The target is the copper resistance protein NlpE from Chitinophaga lutea.

Target sequence, possibly one domain of the protein: MTCLLASLQAHAQEGGTPYLYKGTVDGKLPVTMFLHAVPSECSGEMIYQGIYRYDKTAEPDNWLLLNIDHNGKNQFVMVETGFSGVLVLRKVGDTLTGIWLHPDGQKQMKVELKKKPVTEGQAEKYMNELDAANERDHDC

Starting minibinder: MDEEFKRKIEELEKRAPNNPILQPLIDILKDIISRRGSRSRRRRRIIRFLLKLIRKLVRREREKEREEN

The predicted pose of the binder on its target:
Amino acid sequence: MTCLLASLQAHAQEGGTPYLYKGTVDGKLPVTMFLHAVPSECSGEMIYQGIYRYDKTAEPDNWLLLNIDHNGKNQFVMVETGFSGVLVLRKVGDTLTGIWLHPDGQKQMKVELKKKPVTEGQAEKYMNELDAANERDHDC
Amino acid sequence: MDEEFKRKIEELEKRAPNNPILQPLIDILKDIISRRGSRSRRRRRIIRFLLKLIRKLVRREREKEREEN
């Protein structure tokens, strides 16, 4: 039934597209990054929301919300919500690579991330963390 | 608004040309500013933050040049 297969594919895109990345900062600090991409109604431009965490911490709410923009090509800028740092990354195939910059401009660290498979169940869990991070984010 | 951001980044670019960290930041910010299809409060906040960061990097570069000379 071709209609069922088309429905499943359309359903996966209704809430946007989840992306899971894992890798390192500073060559040794393991991190996990989750991105959710939705096309803009106005421009068709992809709008990204995202969170990332350093994996070695056991704190359950250690996700940092990322304010994300891109150049419409393969380059991204991702600002940590507390303005504690910024990631400047380039996408090549399944990789995101680049640098993390301290807000004082004196420190930078290498960032290397690889795309990982994500199941619907995992995506739902990460979306819950993204939603929780958005609720905790206040600009006051 | 676009004109304000564009002018500010062009001024910063002139003050620290050919810096390998600064030039990629300037280039991506120029691309973001030139995309008029979607303008949001979030994009403006990102641009302002990046301009502040670039300004700090330019100041540090000029301080290093002074120390070397």

Every structure and every effect on binding described here was computed, not measured.

The first round tested D31→E, which left the predicted complex about as stable as before. Binder D31, on helix 2, hydrogen-bonded to the target's N71 and formed a salt bridge with K73. Glutamate, one carbon longer with the same charge, did both too. The starting design remained the template, the best design so far and the base for the next swap.

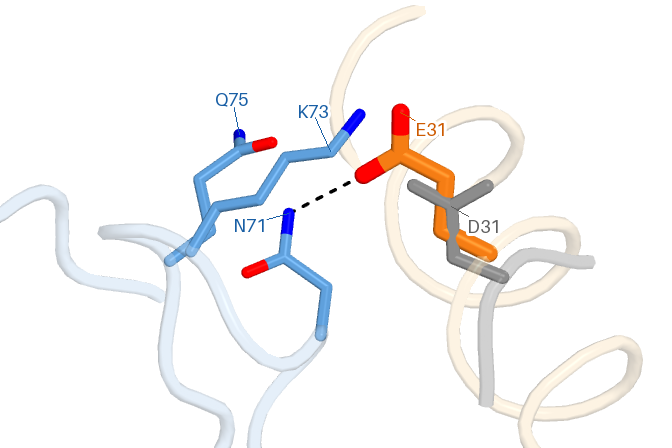
D31→E near target N71, K73 and Q75, with the old side chain gray, the new one orange and target residues blue. Throughout, dashed lines are the polar contacts of just the one model drawn; the text follows the consensus of the predictions, so the two can differ.

With F49→Y on helix 3, predicted binding stayed flat. Phenylalanine lay against the target's V79, F83, V86 and P103. Tyrosine kept only the first two, but binder L53 picked up V86, perhaps compensating. The swap was not kept.

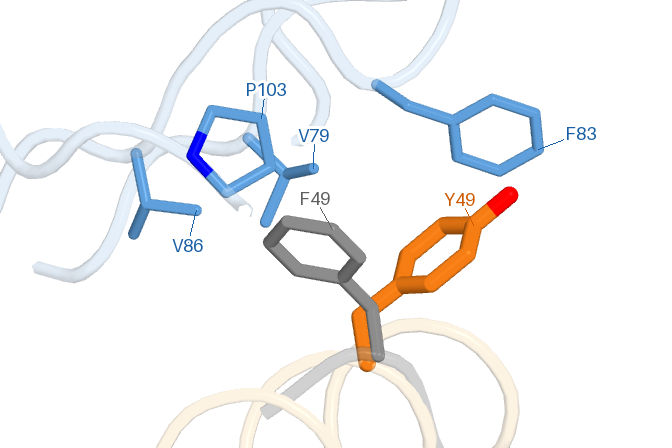
F49→Y beside target V79, F83, V86 and P103.

Predicted affinity after R43→W/I46→S/F49→I was greatly reduced. Tryptophan gave up the arginine's salt bridges to target E45 and D69. Serine merely grazed target N67, where isoleucine had covered N67, I68 and V79, and I49 reached only F83. Helix 3 thus lost charge pairing and nonpolar packing at once, so no single swap could be blamed.

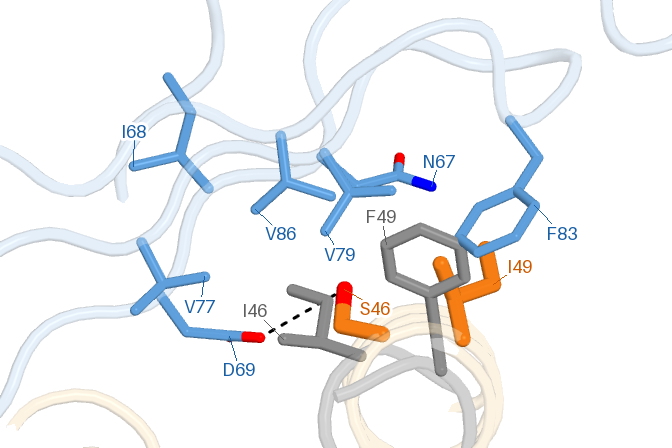
I46→S and F49→I with target N67, I68, V79, F83 and V86.

Computationally, the binder carrying I21→L/I28→L/F49→Y bound comparably to the template. On helix 2, L21 retained target Q108 but let go of L101, while L28 kept Q75 and traded F76 for N71. Tyrosine behaved as before. These conservative swaps seemed only to reshuffle the packing, and none was adopted.

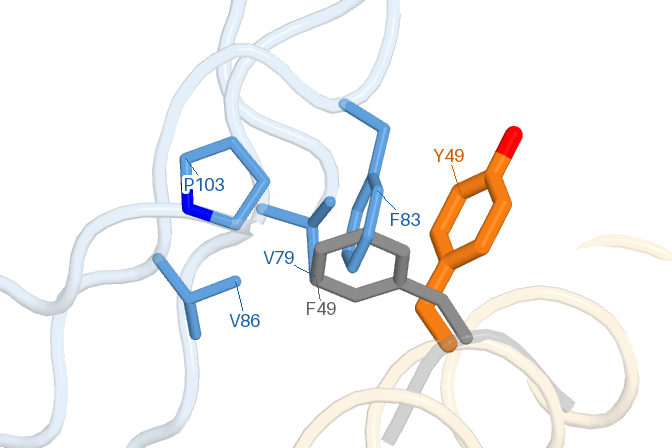
F49→Y among target V79, F83, V86 and P103.

According to the model, R45→I/L50→V/K56→W likely diminished binding. Binder I45 settled against target F83, which arginine had only brushed. However, the shorter V50 hardly reached target V77, and W56 stayed on D104 without lysine's hydrogen bond to the P103 backbone. Either loss may have outweighed the gain.

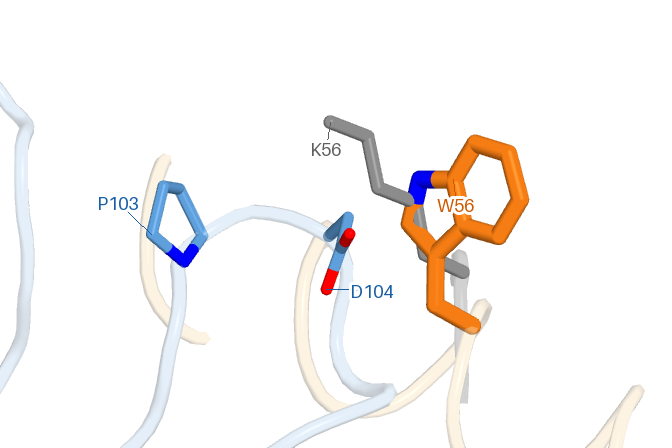
K56→W next to target P103 and D104.

The swaps L25→W/L53→V/R60→T strongly destabilized the predicted complex. In the template, binder L25 and L53 both leaned on target L101, with L53 also on P103 and R60 on Q106. The variant could not be placed reliably on the target, so its contacts offered no explanation. Enlarging one leucine while shortening the other may have spoiled the fit around L101.

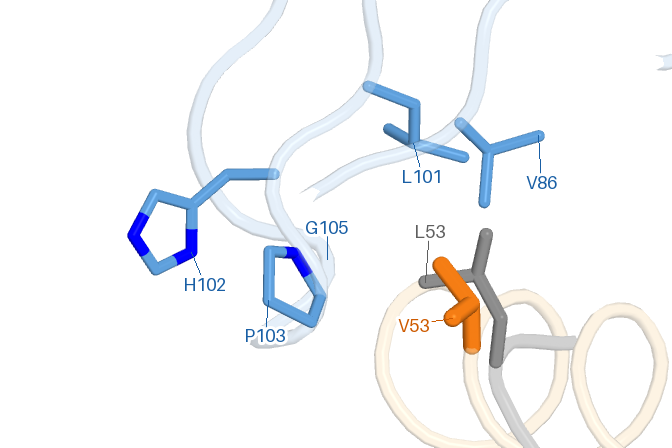
L53→V with target V86, L101 and P103.

When S38→H was applied, predicted binding held level. This loop serine only skimmed the target's S43 and E45, and histidine found no lasting partner. Nearby binder R35 shifted, gaining a salt bridge to target D69 and losing a hydrogen bond to the N71 backbone, for no net benefit.

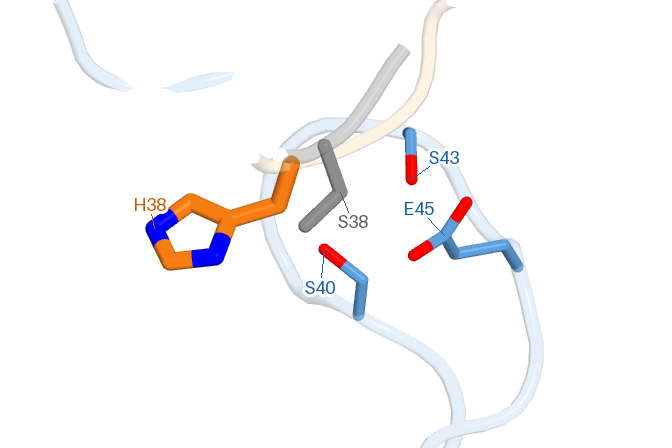
S38→H near target S40, S43 and E45.

Predicted affinity after R35→M was improved. The loop arginine had formed a salt bridge with target E45 and a hydrogen bond to the N71 backbone. Methionine instead rested against K73, while binder R36 took over the E45 bridge and L50 gained target V86. A flexible, uncharged side chain may have suited this arginine-rich stretch because a neighbor could supply the charge. This design became the template.

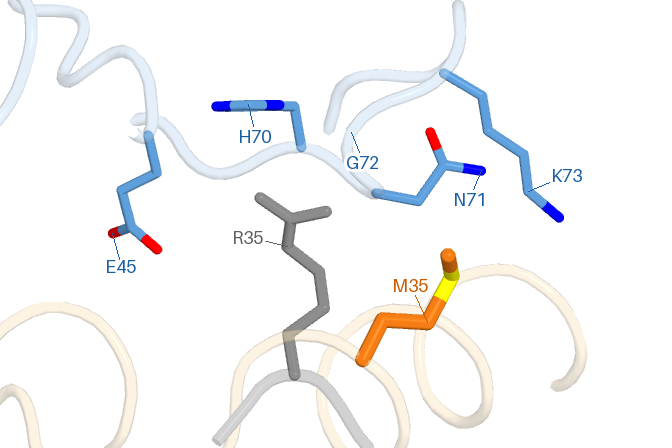
R35→M with target E45, N71 and K73.

In the calculations, the binder with D27→S bound much like the new template. Neither side chain at this helix 2 position made steady contact with the target, so there was little to gain or lose. D27 stayed.

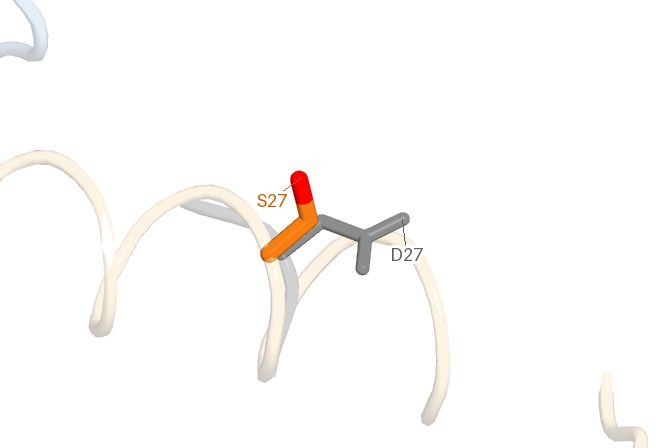
D27→S, with no target residue close enough to be drawn.

By the model's account, L50→F likely weakened binding. Leucine sat on the target's strand residues V77 and V86, whereas phenylalanine touched V77 and V88. Although binder I32 and M35 gained contacts, I28 came off target F76 and V77, and I21 off Q108. The larger ring may have nudged helix 2 out of place, and it was not retained.

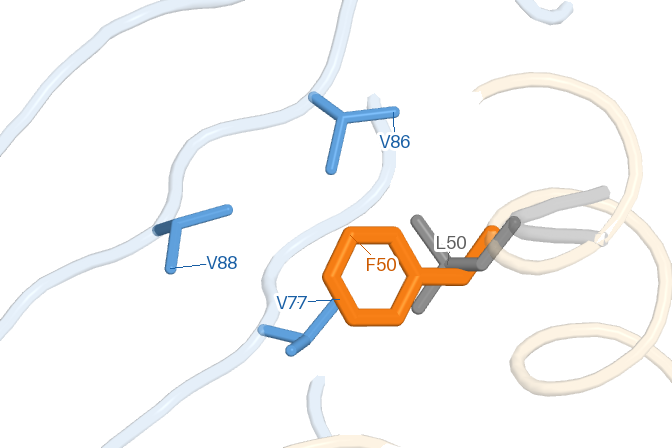
L50→F against target V77, V86 and V88.

The outcome of L57→S was a complex of essentially unchanged predicted stability. Leucine lay on the target's loop residue G105; serine preserved that contact and added a hydrogen bond to its backbone. A large hydrophobic group appeared unnecessary here, but the new bond brought no clear advantage, and the template stood.

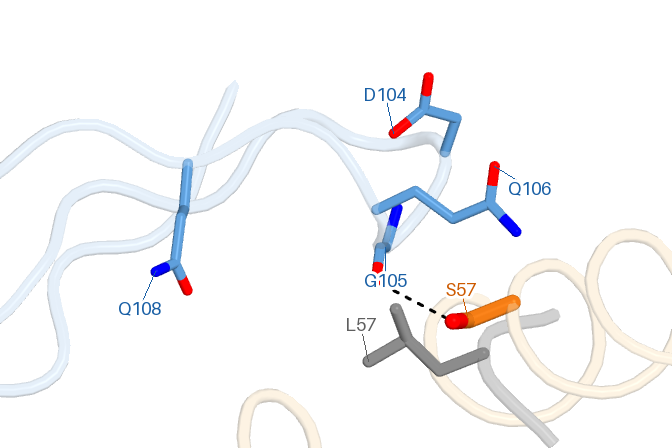
L57→S beside target D104, G105 and Q106.

With F49→Q, predicted binding went up. Of phenylalanine's four target partners, V79, F83, V86 and P103, glutamine held only F83. Around it, binder K52 gained F83, L53 gained V86 and I46 gained D69, while the M35 contact with K73 and the R36 bridge to E45 disappeared. A slimmer side chain may have let its neighbors settle closer, though the contacts did not fully explain the improvement. Q49 joined M35 in the template.

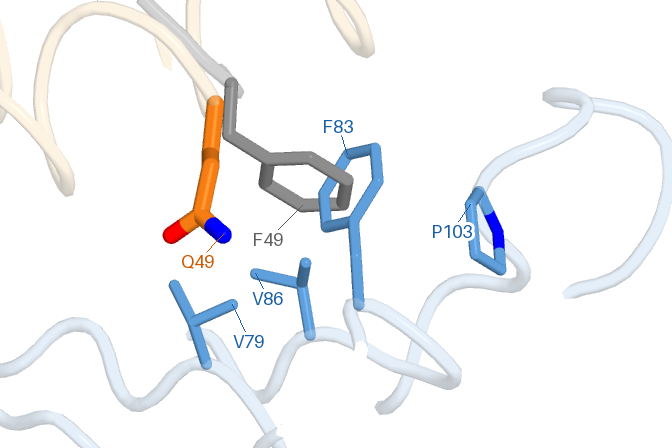
F49→Q with target V79, F83, V86 and P103.

Expected affinity after R59→A was about the same. This helix 3 position had no steady target partner with either residue, which probably explained why losing a long, charged side chain mattered so little. The swap was set aside.

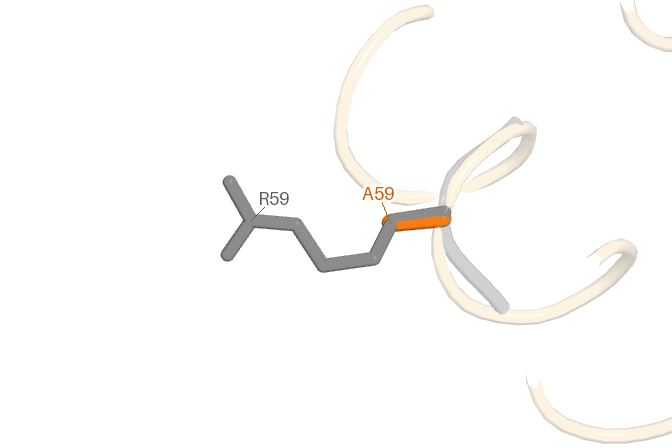
R59→A, with no target residue within drawing range.

Computationally, the binder carrying I46→S bound far less favorably than the template. Isoleucine packed against the target's N67 and D69, while serine scarcely touched N67, and a new contact between binder L50 and target V79 did not compensate. Even these polar strand residues apparently needed a substantial nonpolar side chain across them. Tested alone, this swap also suggested one cause of the third round's decline.

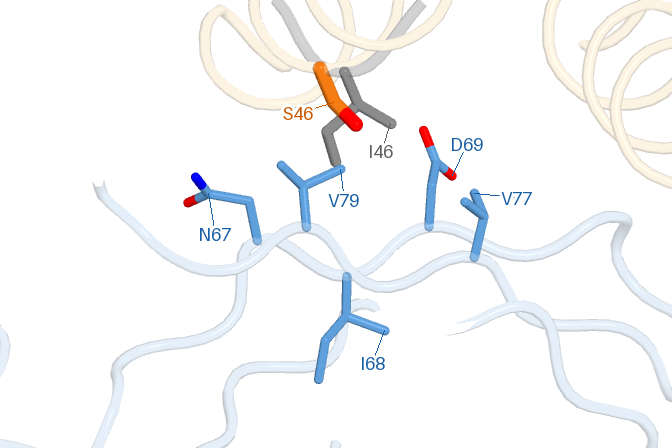
I46→S facing target N67, I68, D69 and V79.

The model indicated that K56→H likely had little effect on binding. Both residues rested on the target's D104, and neither formed a salt bridge with it, so a full positive charge seemed dispensable. Lysine remained.

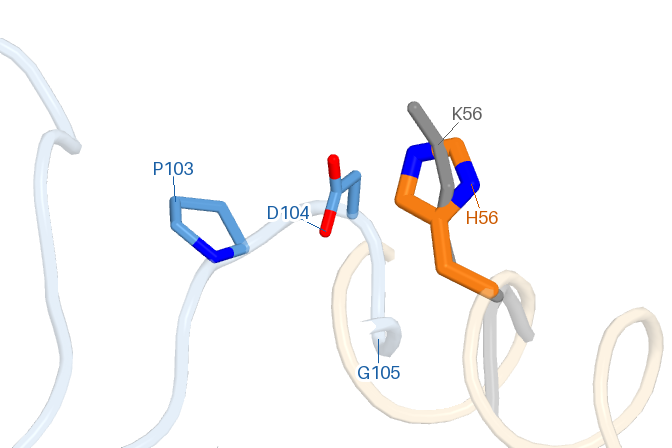
K56→H near target P103, D104 and G105.

The combination L25→F/R43→Y/K56→V severely destabilized the modelled complex. Binder L25 had lightly touched target V77, V88 and L101, R43 had bridged E45 and D69, and K56 had lain on D104. No trustworthy binding arrangement emerged for the variant. Lost charge pairing or crowding at position 25 were plausible causes, but could not be separated.

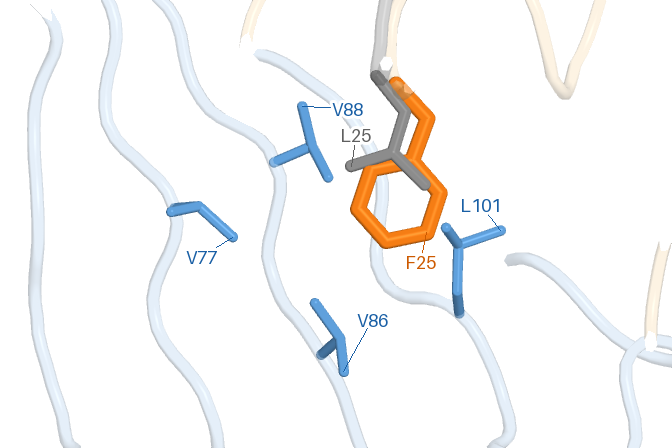
L25→F with target V77, V86, V88 and L101.

When P24→W/L57→A/R60→I was applied, predicted binding rose. Proline on helix 2 had made no steady contact, whereas tryptophan spread over the target's V88, L89 and G98. On helix 3, A57 kept target G105, and I60 added D104 to the existing Q106 contact. Binder L50 and L53 also gained packing, while I21 and I28 lost some. Covering a fresh nonpolar patch with the broad indole ring was an attractive explanation, but no variant isolated it. All three swaps entered the template.

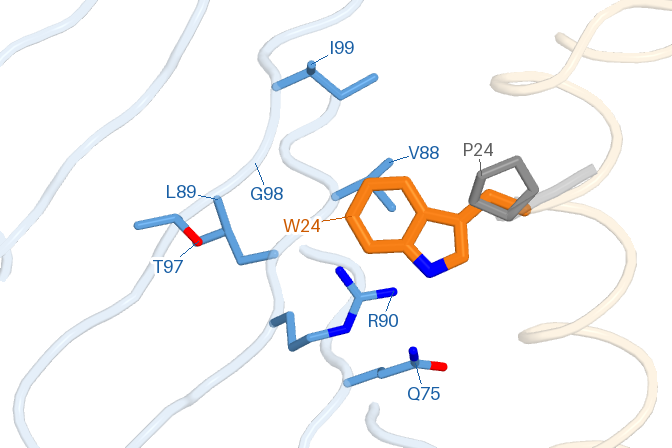
P24→W against target V88, L89 and G98.

Predicted affinity after K56→I was practically unchanged. Isoleucine lay against target D104 just as lysine and histidine had, again suggesting that this contact tolerated varied chemistry. The template kept its lysine.

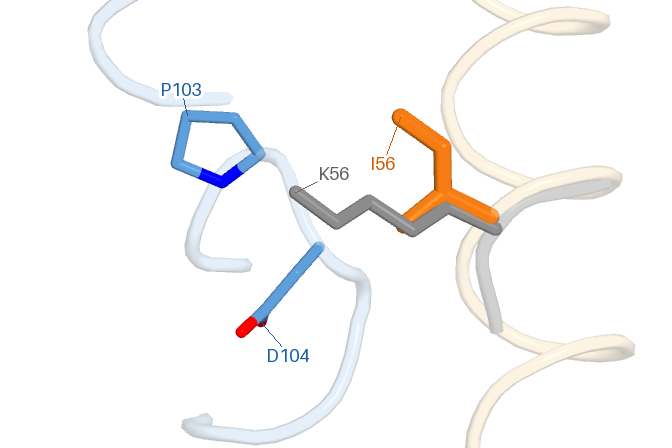
K56→I beside target P103 and D104.

The best design overall carried P24→W/R35→M/F49→Q/L57→A/R60→I. It was predicted to bind far better than the starting design, with a confidently modelled interface.

Final minibinder: MDEEFKRKIEELEKRAPNNPILQWLIDILKDIISMRGSRSRRRRRIIRQLLKLIRKAVRIEREKEREEN

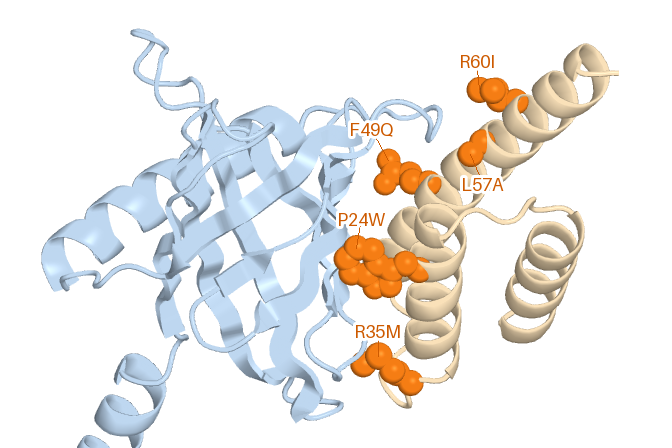
The whole final complex, with the target pale blue, the binder pale orange and side chains that differ from the start as orange spheres.

For this target, the predictions favored nonpolar side chains from two helices laid across its strands. Binder I46, on target N67, I68 and D69, had the clearest support. Leucine suited position 50, over target V77, V79 and V86, while L53 covered V86, L101, P103 and G105. On helix 2, I21, I28 and I32 added packing, and W24 extended it to target V88, L89 and G98.

Around that packing, the favored design paired binder R43 with target E45 and D69, hydrogen-bonded R42 to the I68 backbone, and set an acid at position 31 against N71 and K73. Methionine was preferred to arginine at 35, and glutamine to phenylalanine at 49. Small residues sufficed at 57, and I60 lay on target D104 and Q106. Binder positions 27, 38, 56 and 59 tolerated the single swaps tried.

The predictions argued most directly against serine at 46 and phenylalanine at 50. Aromatic residues at 25 or 43, and valine at 50 or 53, also warranted caution, though they appeared only in combinations that fared poorly.